# Reviewing a minibinder against Segatella butyrate kinase

The binder covered a mostly helical surface of Segatella butyrate kinase, where hydrophobic side chains lay among polar and charged ones. All structures and binding outcomes described here were computed, and none came from an experiment.

Target sequence: MSGQRMIIMNAGSSYFEHVENYYGSNACEQNSCRNAVMPEELKTEKAQRIKNNLIEIGMVTENFMPAGLSSSEAAILANQIGTELKIDNIWSVFGNYWGPNPNSMRAAYNRGMEQKKTIPFLEKVMPAIRG

Starting 77-residue minibinder: SLKYFLYFVVYQLNSYPGIKASYSKKSSIVTVSVDGESVEVNYKGKTRRQVQRELLRKLREKFGKNEDVLSFIKNMQ

Predicted complex (target, then binder):
């Protein structure tokens, strides 16, 4: 029951109709049902406009959560949003809300800055964020 | 690699309406201009971290009162 159960398990298993259980990589179980209260830094009028723009291009959900992004993409997105909103502790704010360890997000960001494949991603999201 | 980093940073800086940034493969210099003043960093033979550190230092020294530059500096760290 301790935090040692934080290892994510990929679930090949199905939803058991009789038992109604959810196991494996069920996000609620694996994340210990994160208290996913949107941080105040993301509730501003400006932040909500950015969220809506990002929803329109398929990058985030209605809850301002990444939608199918790689670790580098999510880190770049968090950094760009945080820069635009002038958030001081970007990695803590987004790590606490999105789930990844803040140091892991910073590392993914640093890797992403040197990758060719992240350039088209940056070019796609920046207009939605700055626009 | 360093060239993707330079493109990444230049693209970010150019997204601010009062900031212009570019880099040259010929001279190996990255330039950032604000309000007609500029800073330059020679990146030849340097690592990404060295170039980043020098660029952020020069931006803070010359443009440290510009709110957008300060925001960029803070979130590159």
């Amino acid at each position: 029951m301790s935090g040692q159960r934080m290892i994510i398990m990929n679930a090949g298993s199905s939803y058991f109709e009789h038992v109604e259980n959810y196991y494996g990589s069920n996000a609620c179980e694996q994340n210990s049902c994160r208290n996913a209260v949107m941080p105040e830094e993301l509730k501003t009028e400006k932040a909500q406009r950015i969220k809506n723009n990002l929803i329109e291009i398929g990058m985030v959900t209605e809850n301002f959560m990444p939608a199918g992004l790689s670790s580098s993409e999510a880190a770049i997105l968090a950094n760009q949003i945080g820069t635009e909103l002038k958030i001081d502790n970007i990695w803590s704010v987004f790590g606490n809300y999105w789930g990844p360890n803040p140091n892991s997000m910073r590392a993914a960001y640093n890797r992403g800055m040197e990758q060719k494949k992240t350039i088209p991603f940056l070019e796609k999201v920046m207009p939605a964020i700055r626009g | 690699s360093l060239k993707y980093f330079l493109y990444f940073v230049v693209y970010q800086l150019n997204s601010y309406p009062g900031i212009k940034a570019s880099y040259s493969k010929k001279s190996s210099i990255v330039t950032v201009s604000v309000d007609g003043e500029s800073v330059e960093v020679n990146y030849k033979g340097k690592t990404r971290r060295q170039v980043q550190r020098e660029l952020l230092r020069k931006l803070r020294e010359k443009f440290g009162k510009n709110e957008d530059v300060l925001s960029f500096i803070k979130n590159m760290q």

The binder's first helix lay along the target from Met113 to Arg130, its second reached target Glu114, and its third met target Asn79, Thr83 and Asp88. Each mutant was made from the working design, meaning the best one found up to that point.

## Mutant 1: S1L+S15A+R48P+S71G

Our model estimated that S1L+S15A+R48P+S71G greatly diminished binding. Binder Arg48 had formed a salt bridge with target Glu114 and a hydrogen bond to target Asn110. Proline made neither and may also have strained the helix, though the other changes could share the blame. Binder Leu1 kept the backbone bond to Glu114.

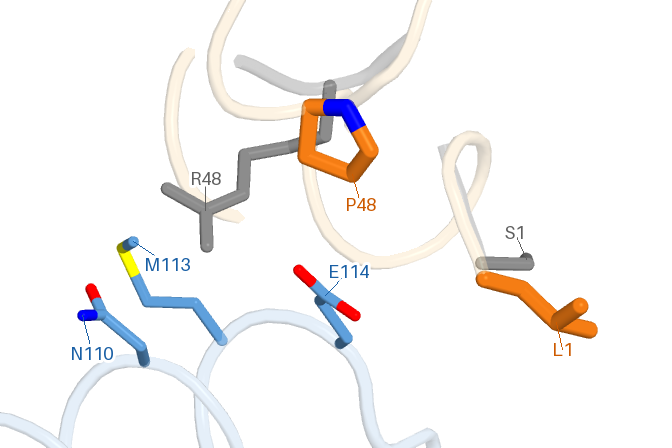
R48P and S1L beside target Asn110, Met113 and Glu114, with old side chains gray, new ones orange and target residues blue. The close-ups each come from a single predicted structure, whose polar contacts are dashed; the discussion ignores those that don't recur across predictions.

## Mutant 2: Y11K+R48H

The predicted effect of Y11K+R48H was weaker binding. Binder Lys11 met target Leu122, Glu123 and Met126 as tyrosine had, but brought charge to a partly hydrophobic patch. Binder His48 hydrogen-bonded to target Glu114 without the salt bridge. Either could have been costly.

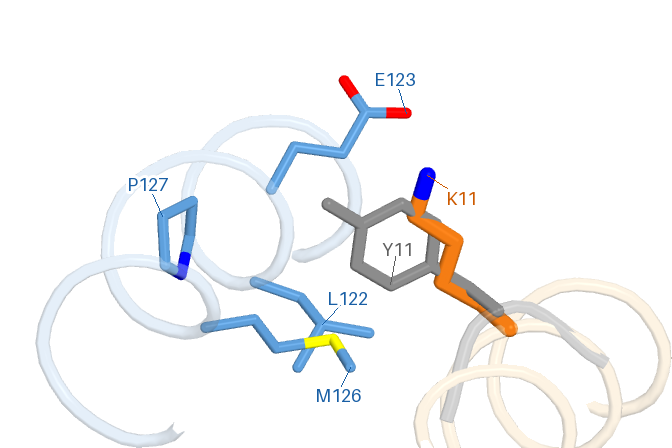
Y11K beside target Leu122, Glu123, Met126 and Pro127.

## Mutant 3: Y7W+Y16R+D68L+K74E

The binder with Y7W+Y16R+D68L+K74E was predicted to underperform the working design. Its Trp7 reached target Leu122 but gave up tyrosine's hydrogen bond to target Glu123. Y16R removed a hydrogen bond to target Arg130, and K74E broke the salt bridge with target Asp88. These polar losses plausibly outweighed the added packing.

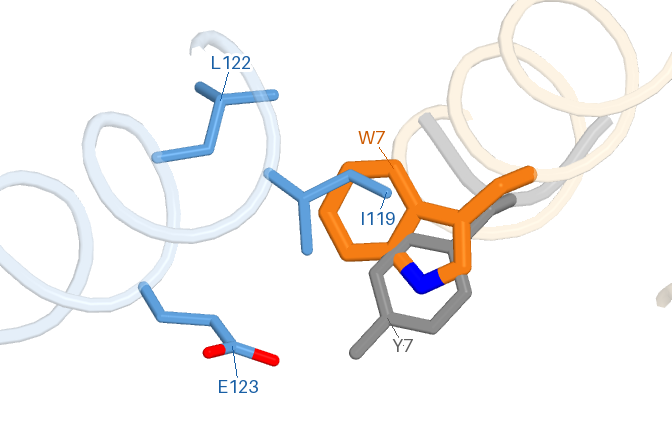
Y7W beside target Ile119, Leu122 and Glu123.

## Mutant 4: Y16R+T47S+S71Q

The Y16R+T47S+S71Q variant was expected to lose much of its affinity. Binder Arg16 lacked tyrosine's hold on target Arg130, while binder Gln71 only grazed the stretch around target Thr83. Hydrogen bonds to target Asn110 and Asn79 also disappeared, apparently without compensation.

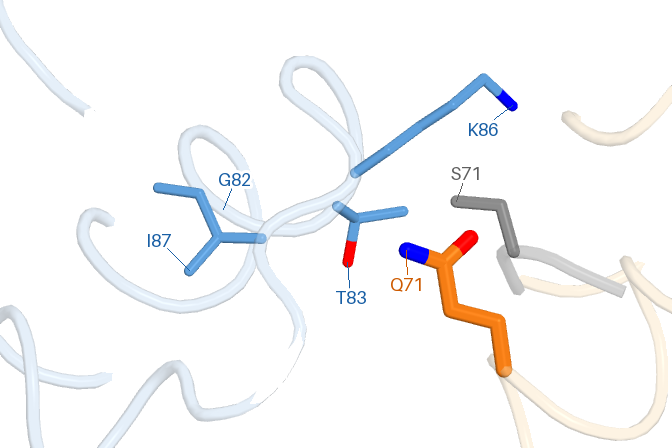
S71Q beside target Gly82, Thr83, Lys86 and Ile87.

## Mutant 5: F5N+R48G

The binder with F5N+R48G was a far weaker predicted hit than the working design. The changes removed the ring resting on target Met113 and the charge paired with target Glu114. The mutant could not be placed reliably, so its new contacts were unknown.

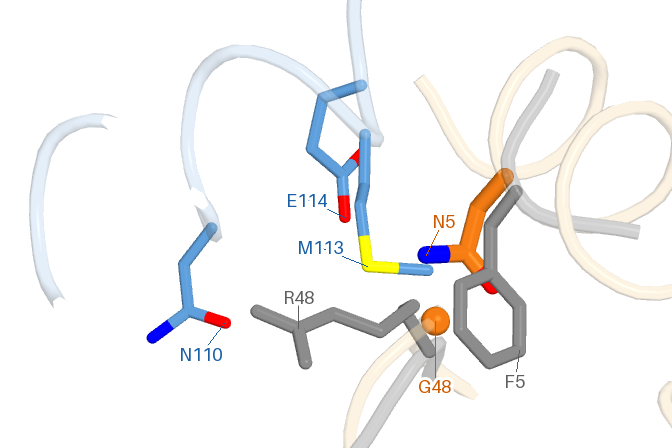
F5N and R48G with target Asn110, Met113 and Glu114.

## Mutant 6: Y16R+I19M+V51I+S71Q

The computed binding outlook for Y16R+I19M+V51I+S71Q was positive, and it became the working design. Where serine had hardly reached, the longer binder Gln71 lay against target Thr83 and Lys86 and hydrogen-bonded to the target's Ile87 backbone. Binder Asp68 gained a salt bridge with Lys86, although binder Arg16 sat near the similarly charged target Arg130. Mutant 4 had shared Y16R and S71Q, so the changes away from the interface may have altered how the binder settled.

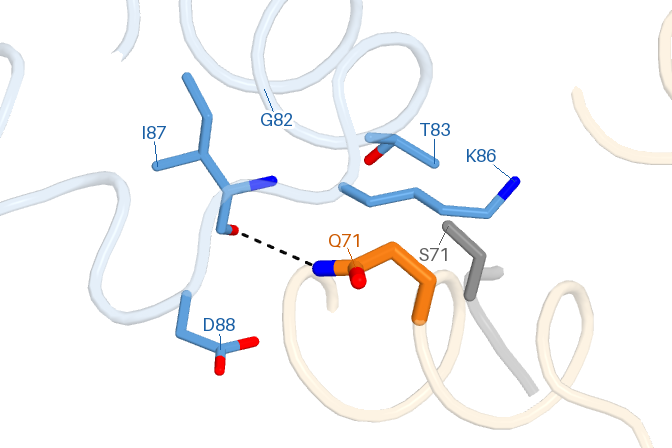
S71Q beside target Thr83, Lys86, Ile87 and Asp88.

## Mutant 7: S15Q+E40K+T47S

Our model estimated that S15Q+E40K+T47S sharply reduced binding. Binder Gln15 kept serine's contacts with target Met126 and Arg130, and the other changes lay outside the interface. Binder Gln12 lost its packing against target Gln80, which hardly explained so large a drop.

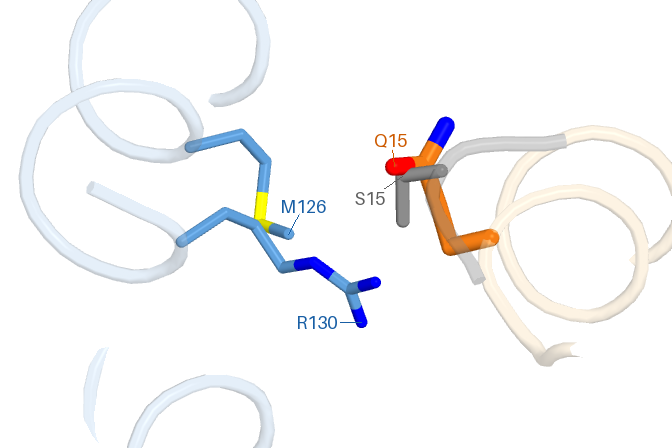
S15Q beside target Met126 and Arg130.

## Mutant 8: E61K+Q71S

The expected effect of E61K+Q71S was that binding weakened. Binder Ser71 bonded to the backbone of target Thr83 but lost glutamine's reach to target Lys86 and Ile87. Binder position 61 made no lasting contact, leaving the shorter side chain as the likelier cause.

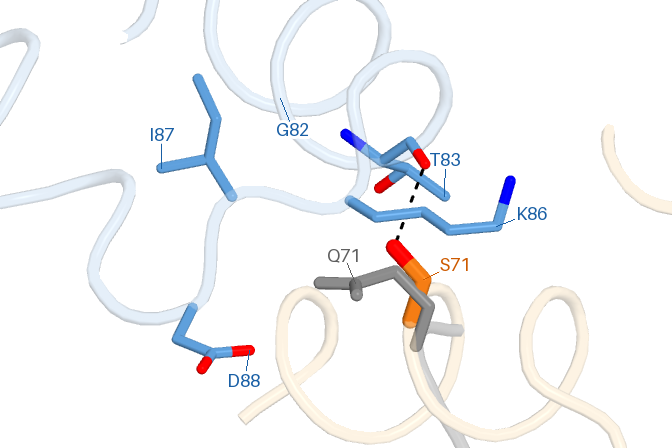
Q71S beside target Thr83, Lys86 and Ile87.

## Mutant 9: S15Q+E40K

The binder with S15Q+E40K was predicted to fall far short of the working design, so mutant 7's loss had not required T47S. Binder Gln15 kept its backbone bond to target Arg130 but left target Met126, and binder Gln71 lost its bond to target Ile87.

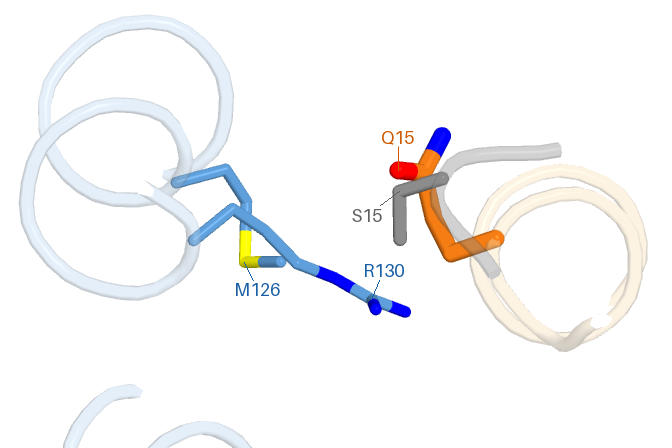
S15Q with target Met126 and Arg130.

## Mutant 10: Y7K+S15Q+Y23A

The Y7K+S15Q+Y23A variant was expected to gain affinity and was carried forward. Binder Lys7 only brushed target Ile119 and lost tyrosine's bond to target Glu123, while binder Ala23 lay off the interface. However, binder Phe8 gained contact with target Thr118, and binder Tyr11 with Ile119, perhaps reflecting a better-seated helix. S15Q was tolerated here, which cast suspicion on E40K in the earlier losses.

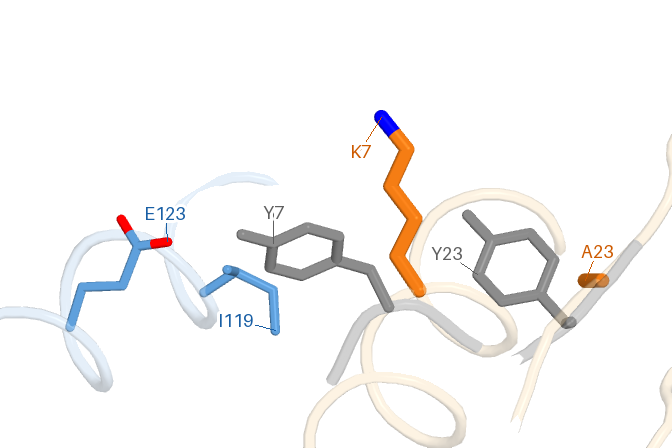
Y7K and Y23A with target Ile119 and Glu123.

## Mutant 11: S1A+F8G+Y11F+Q15M

The binder with S1A+F8G+Y11F+Q15M was modelled as a much weaker hit. Its Phe8 had nestled among target Ile76, Tyr109, Met113, Thr118 and Leu122. Glycine left that largely hydrophobic site nearly empty and is a poor helix former. This probably outweighed binder Met15's new packing against target Met126, Pro127 and Arg130.

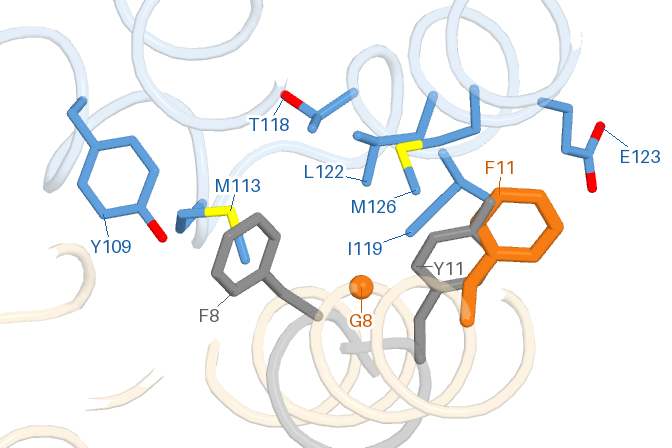
F8G and Y11F beside target Tyr109, Met113, Thr118, Leu122 and Met126.

## Mutant 12: F8M+R48Y

The predicted binding outlook for F8M+R48Y was strongly negative. Binder Met8 remained hydrophobic but missed target Ile76 and Tyr109, which the ring had reached. Binder Tyr48 offered target Glu114 a hydrogen bond in place of the salt bridge. The two effects could not be separated.

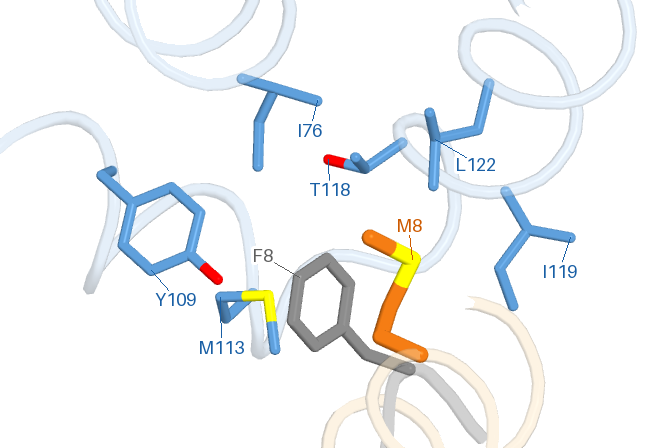
F8M beside target Ile76, Tyr109, Met113 and Leu122.

## Mutant 13: L13A+Q52N

Our model estimated that L13A+Q52N boosted binding, and both changes were kept. Neither smaller side chain held the target, and binder Gln52 had only skimmed target Met113. Binder Lys74 gained contacts with target Asn79 and Thr83 while losing some with target Asp88. The benefit seemed indirect, and the contacts did not clearly explain it.

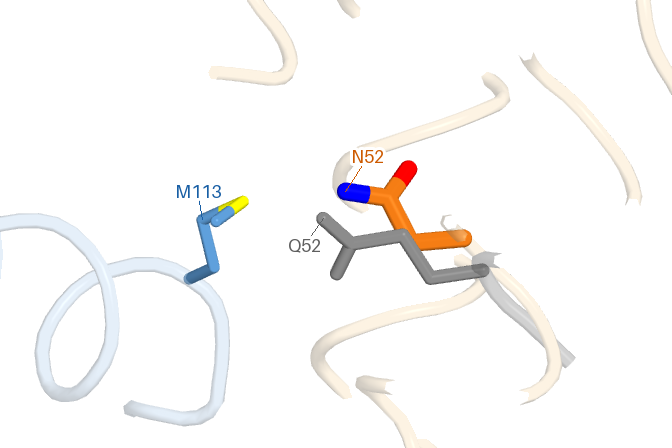
Q52N with target Met113.

## Mutant 14: R16D+N75T

The predicted effect of R16D+N75T was weaker binding. Binder Asp16 removed the positive charge near target Arg130 but formed no salt bridge. Binder Thr75 lost asparagine's hydrogen bonds to target Asn79 and Thr83, suggesting that the amide suited this polar patch better.

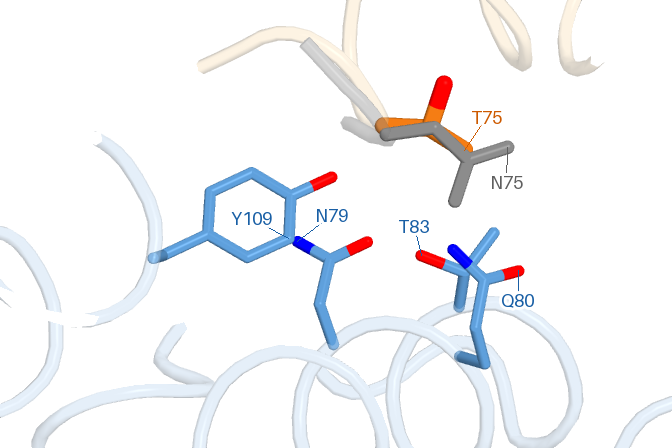
N75T beside target Asn79, Gln80, Thr83 and Tyr109.

## Mutant 15: R16G+N75H+Q77F

The binder with R16G+N75H+Q77F was predicted to trail the working design. Its Gly16 made no lasting contact, and its His75 moved from target Thr83 toward target Ile87, Asp88 and Ile90. Binder Phe77 lost the backbone bonds to target Trp91 and Arg106, possibly loosening the binder's end.

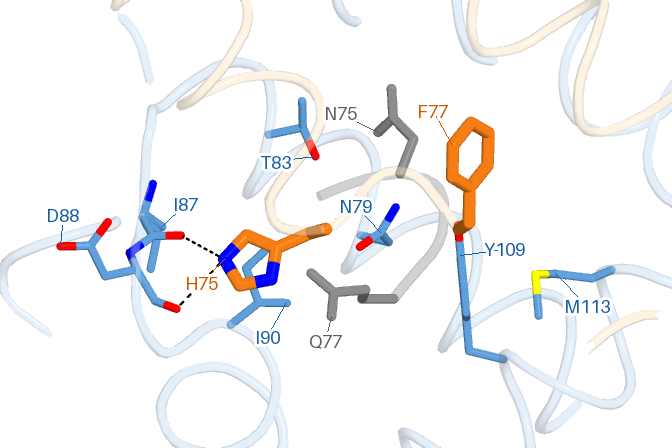
N75H and Q77F with target Asn79, Thr83, Asp88, Tyr109 and Met113.

## Mutant 16: Y4F+E67Y+Q71H

The Y4F+E67Y+Q71H variant was expected to lose a great deal of affinity. Binder Phe4 and His71 kept their predecessors' contacts, and binder Tyr67 stayed off the target. Backbone bonds to target Asn79 and Trp91 disappeared elsewhere, but the changed positions offered no clear explanation.

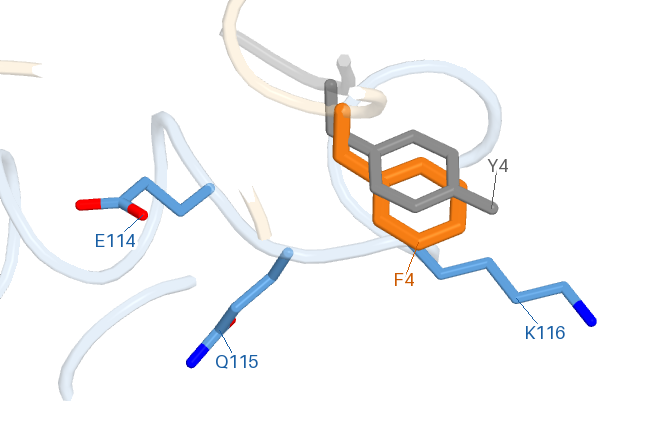
Y4F beside target Glu114, Gln115 and Lys116.

## Mutant 17: R16Y+Q71S

The binder with R16Y+Q71S, which restored two starting residues, was a weaker predicted hit. Its Tyr16 did not recover the original hydrogen bond to target Arg130, and its Ser71 scarcely reached target Thr83. Binder Lys74 also lost its salt bridge with target Asp88, consistent with a looser third helix.

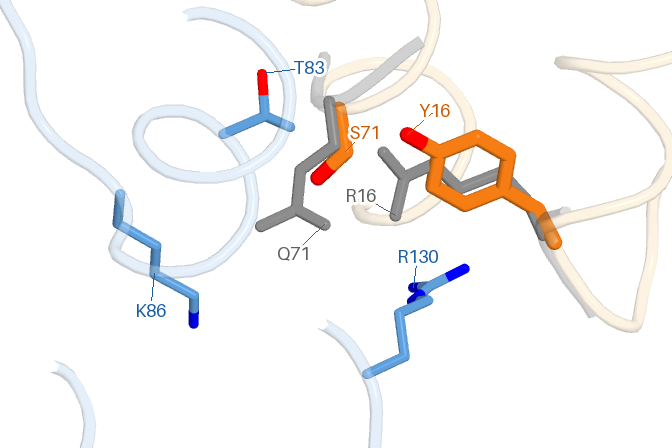
R16Y and Q71S with target Thr83, Lys86 and Arg130.

## Mutant 18: Y11F+Q15Y

The modelled binding outlook for Y11F+Q15Y was neutral, and the changes were not kept. Binder Phe11 added contact with target Glu123 and Met126, while binder Tyr15 traded a backbone bond to target Arg130 for packing. Loss of the salt bridge to target Asp88 may have offset any gain.

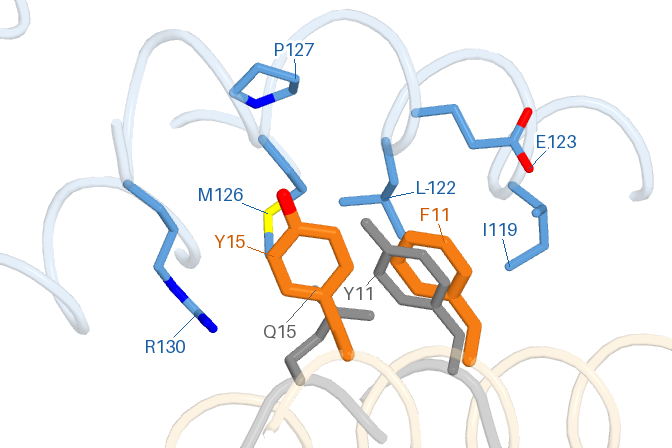
Y11F and Q15Y beside target Leu122, Glu123, Met126 and Arg130.

## The resulting design

Mutant 13 was the best overall, carrying Y7K+L13A+S15Q+Y16R+I19M+Y23A+V51I+Q52N+S71Q. It was predicted to bind far better than the starting design, with a confidently modelled interface.

Final sequence: SLKYFLKFVVYQANQRPGMKASASKKSSIVTVSVDGESVEVNYKGKTRRQINRELLRKLREKFGKNEDVLQFIKNMQ

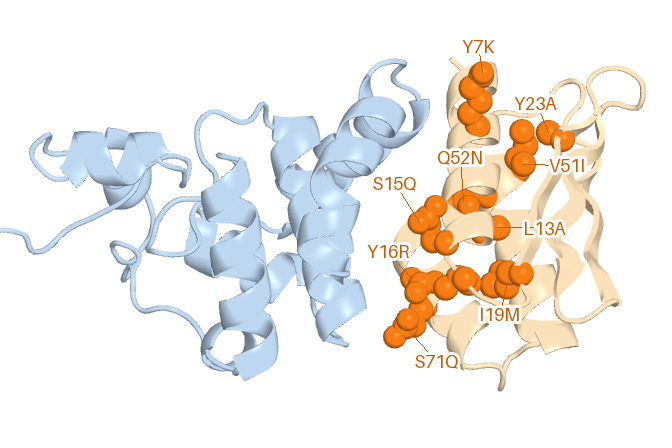
The final complex, with the target pale blue, the binder pale orange and side chains that differ from the start as orange spheres.

## What this target wanted from a binder

The predictions favored an aromatic face on the binder's first helix: Tyr4 against target Glu114 to Lys116, Phe5 on target Met113, Phe8 among target Met113, Thr118 and Leu122, and a ring at position 11 over target Ile119 and Leu122. They also favored binder Arg48 paired with target Glu114. Every mutant replacing Phe8 or Arg48 fared worse, though always alongside other changes.

At the binder's far end, the predictions favored polar side chains with enough reach: Gln71 against target Thr83, Lys74 paired with target Asp88, and Asn75 bonding to target Asn79 and Thr83. Binder Gln77 contributed through its backbone. All the improved mutants included changes outside the interface, so those positions also deserved attention.

The predictions argued against emptying the site held by binder Phe8, breaking the salt bridges to target Glu114 or Asp88, shortening binder Gln71 and, more tentatively, introducing E40K. Mutants that added packing near target Met126 through binder position 15, or removed binder Arg16's apparent repulsion, brought no predicted gain.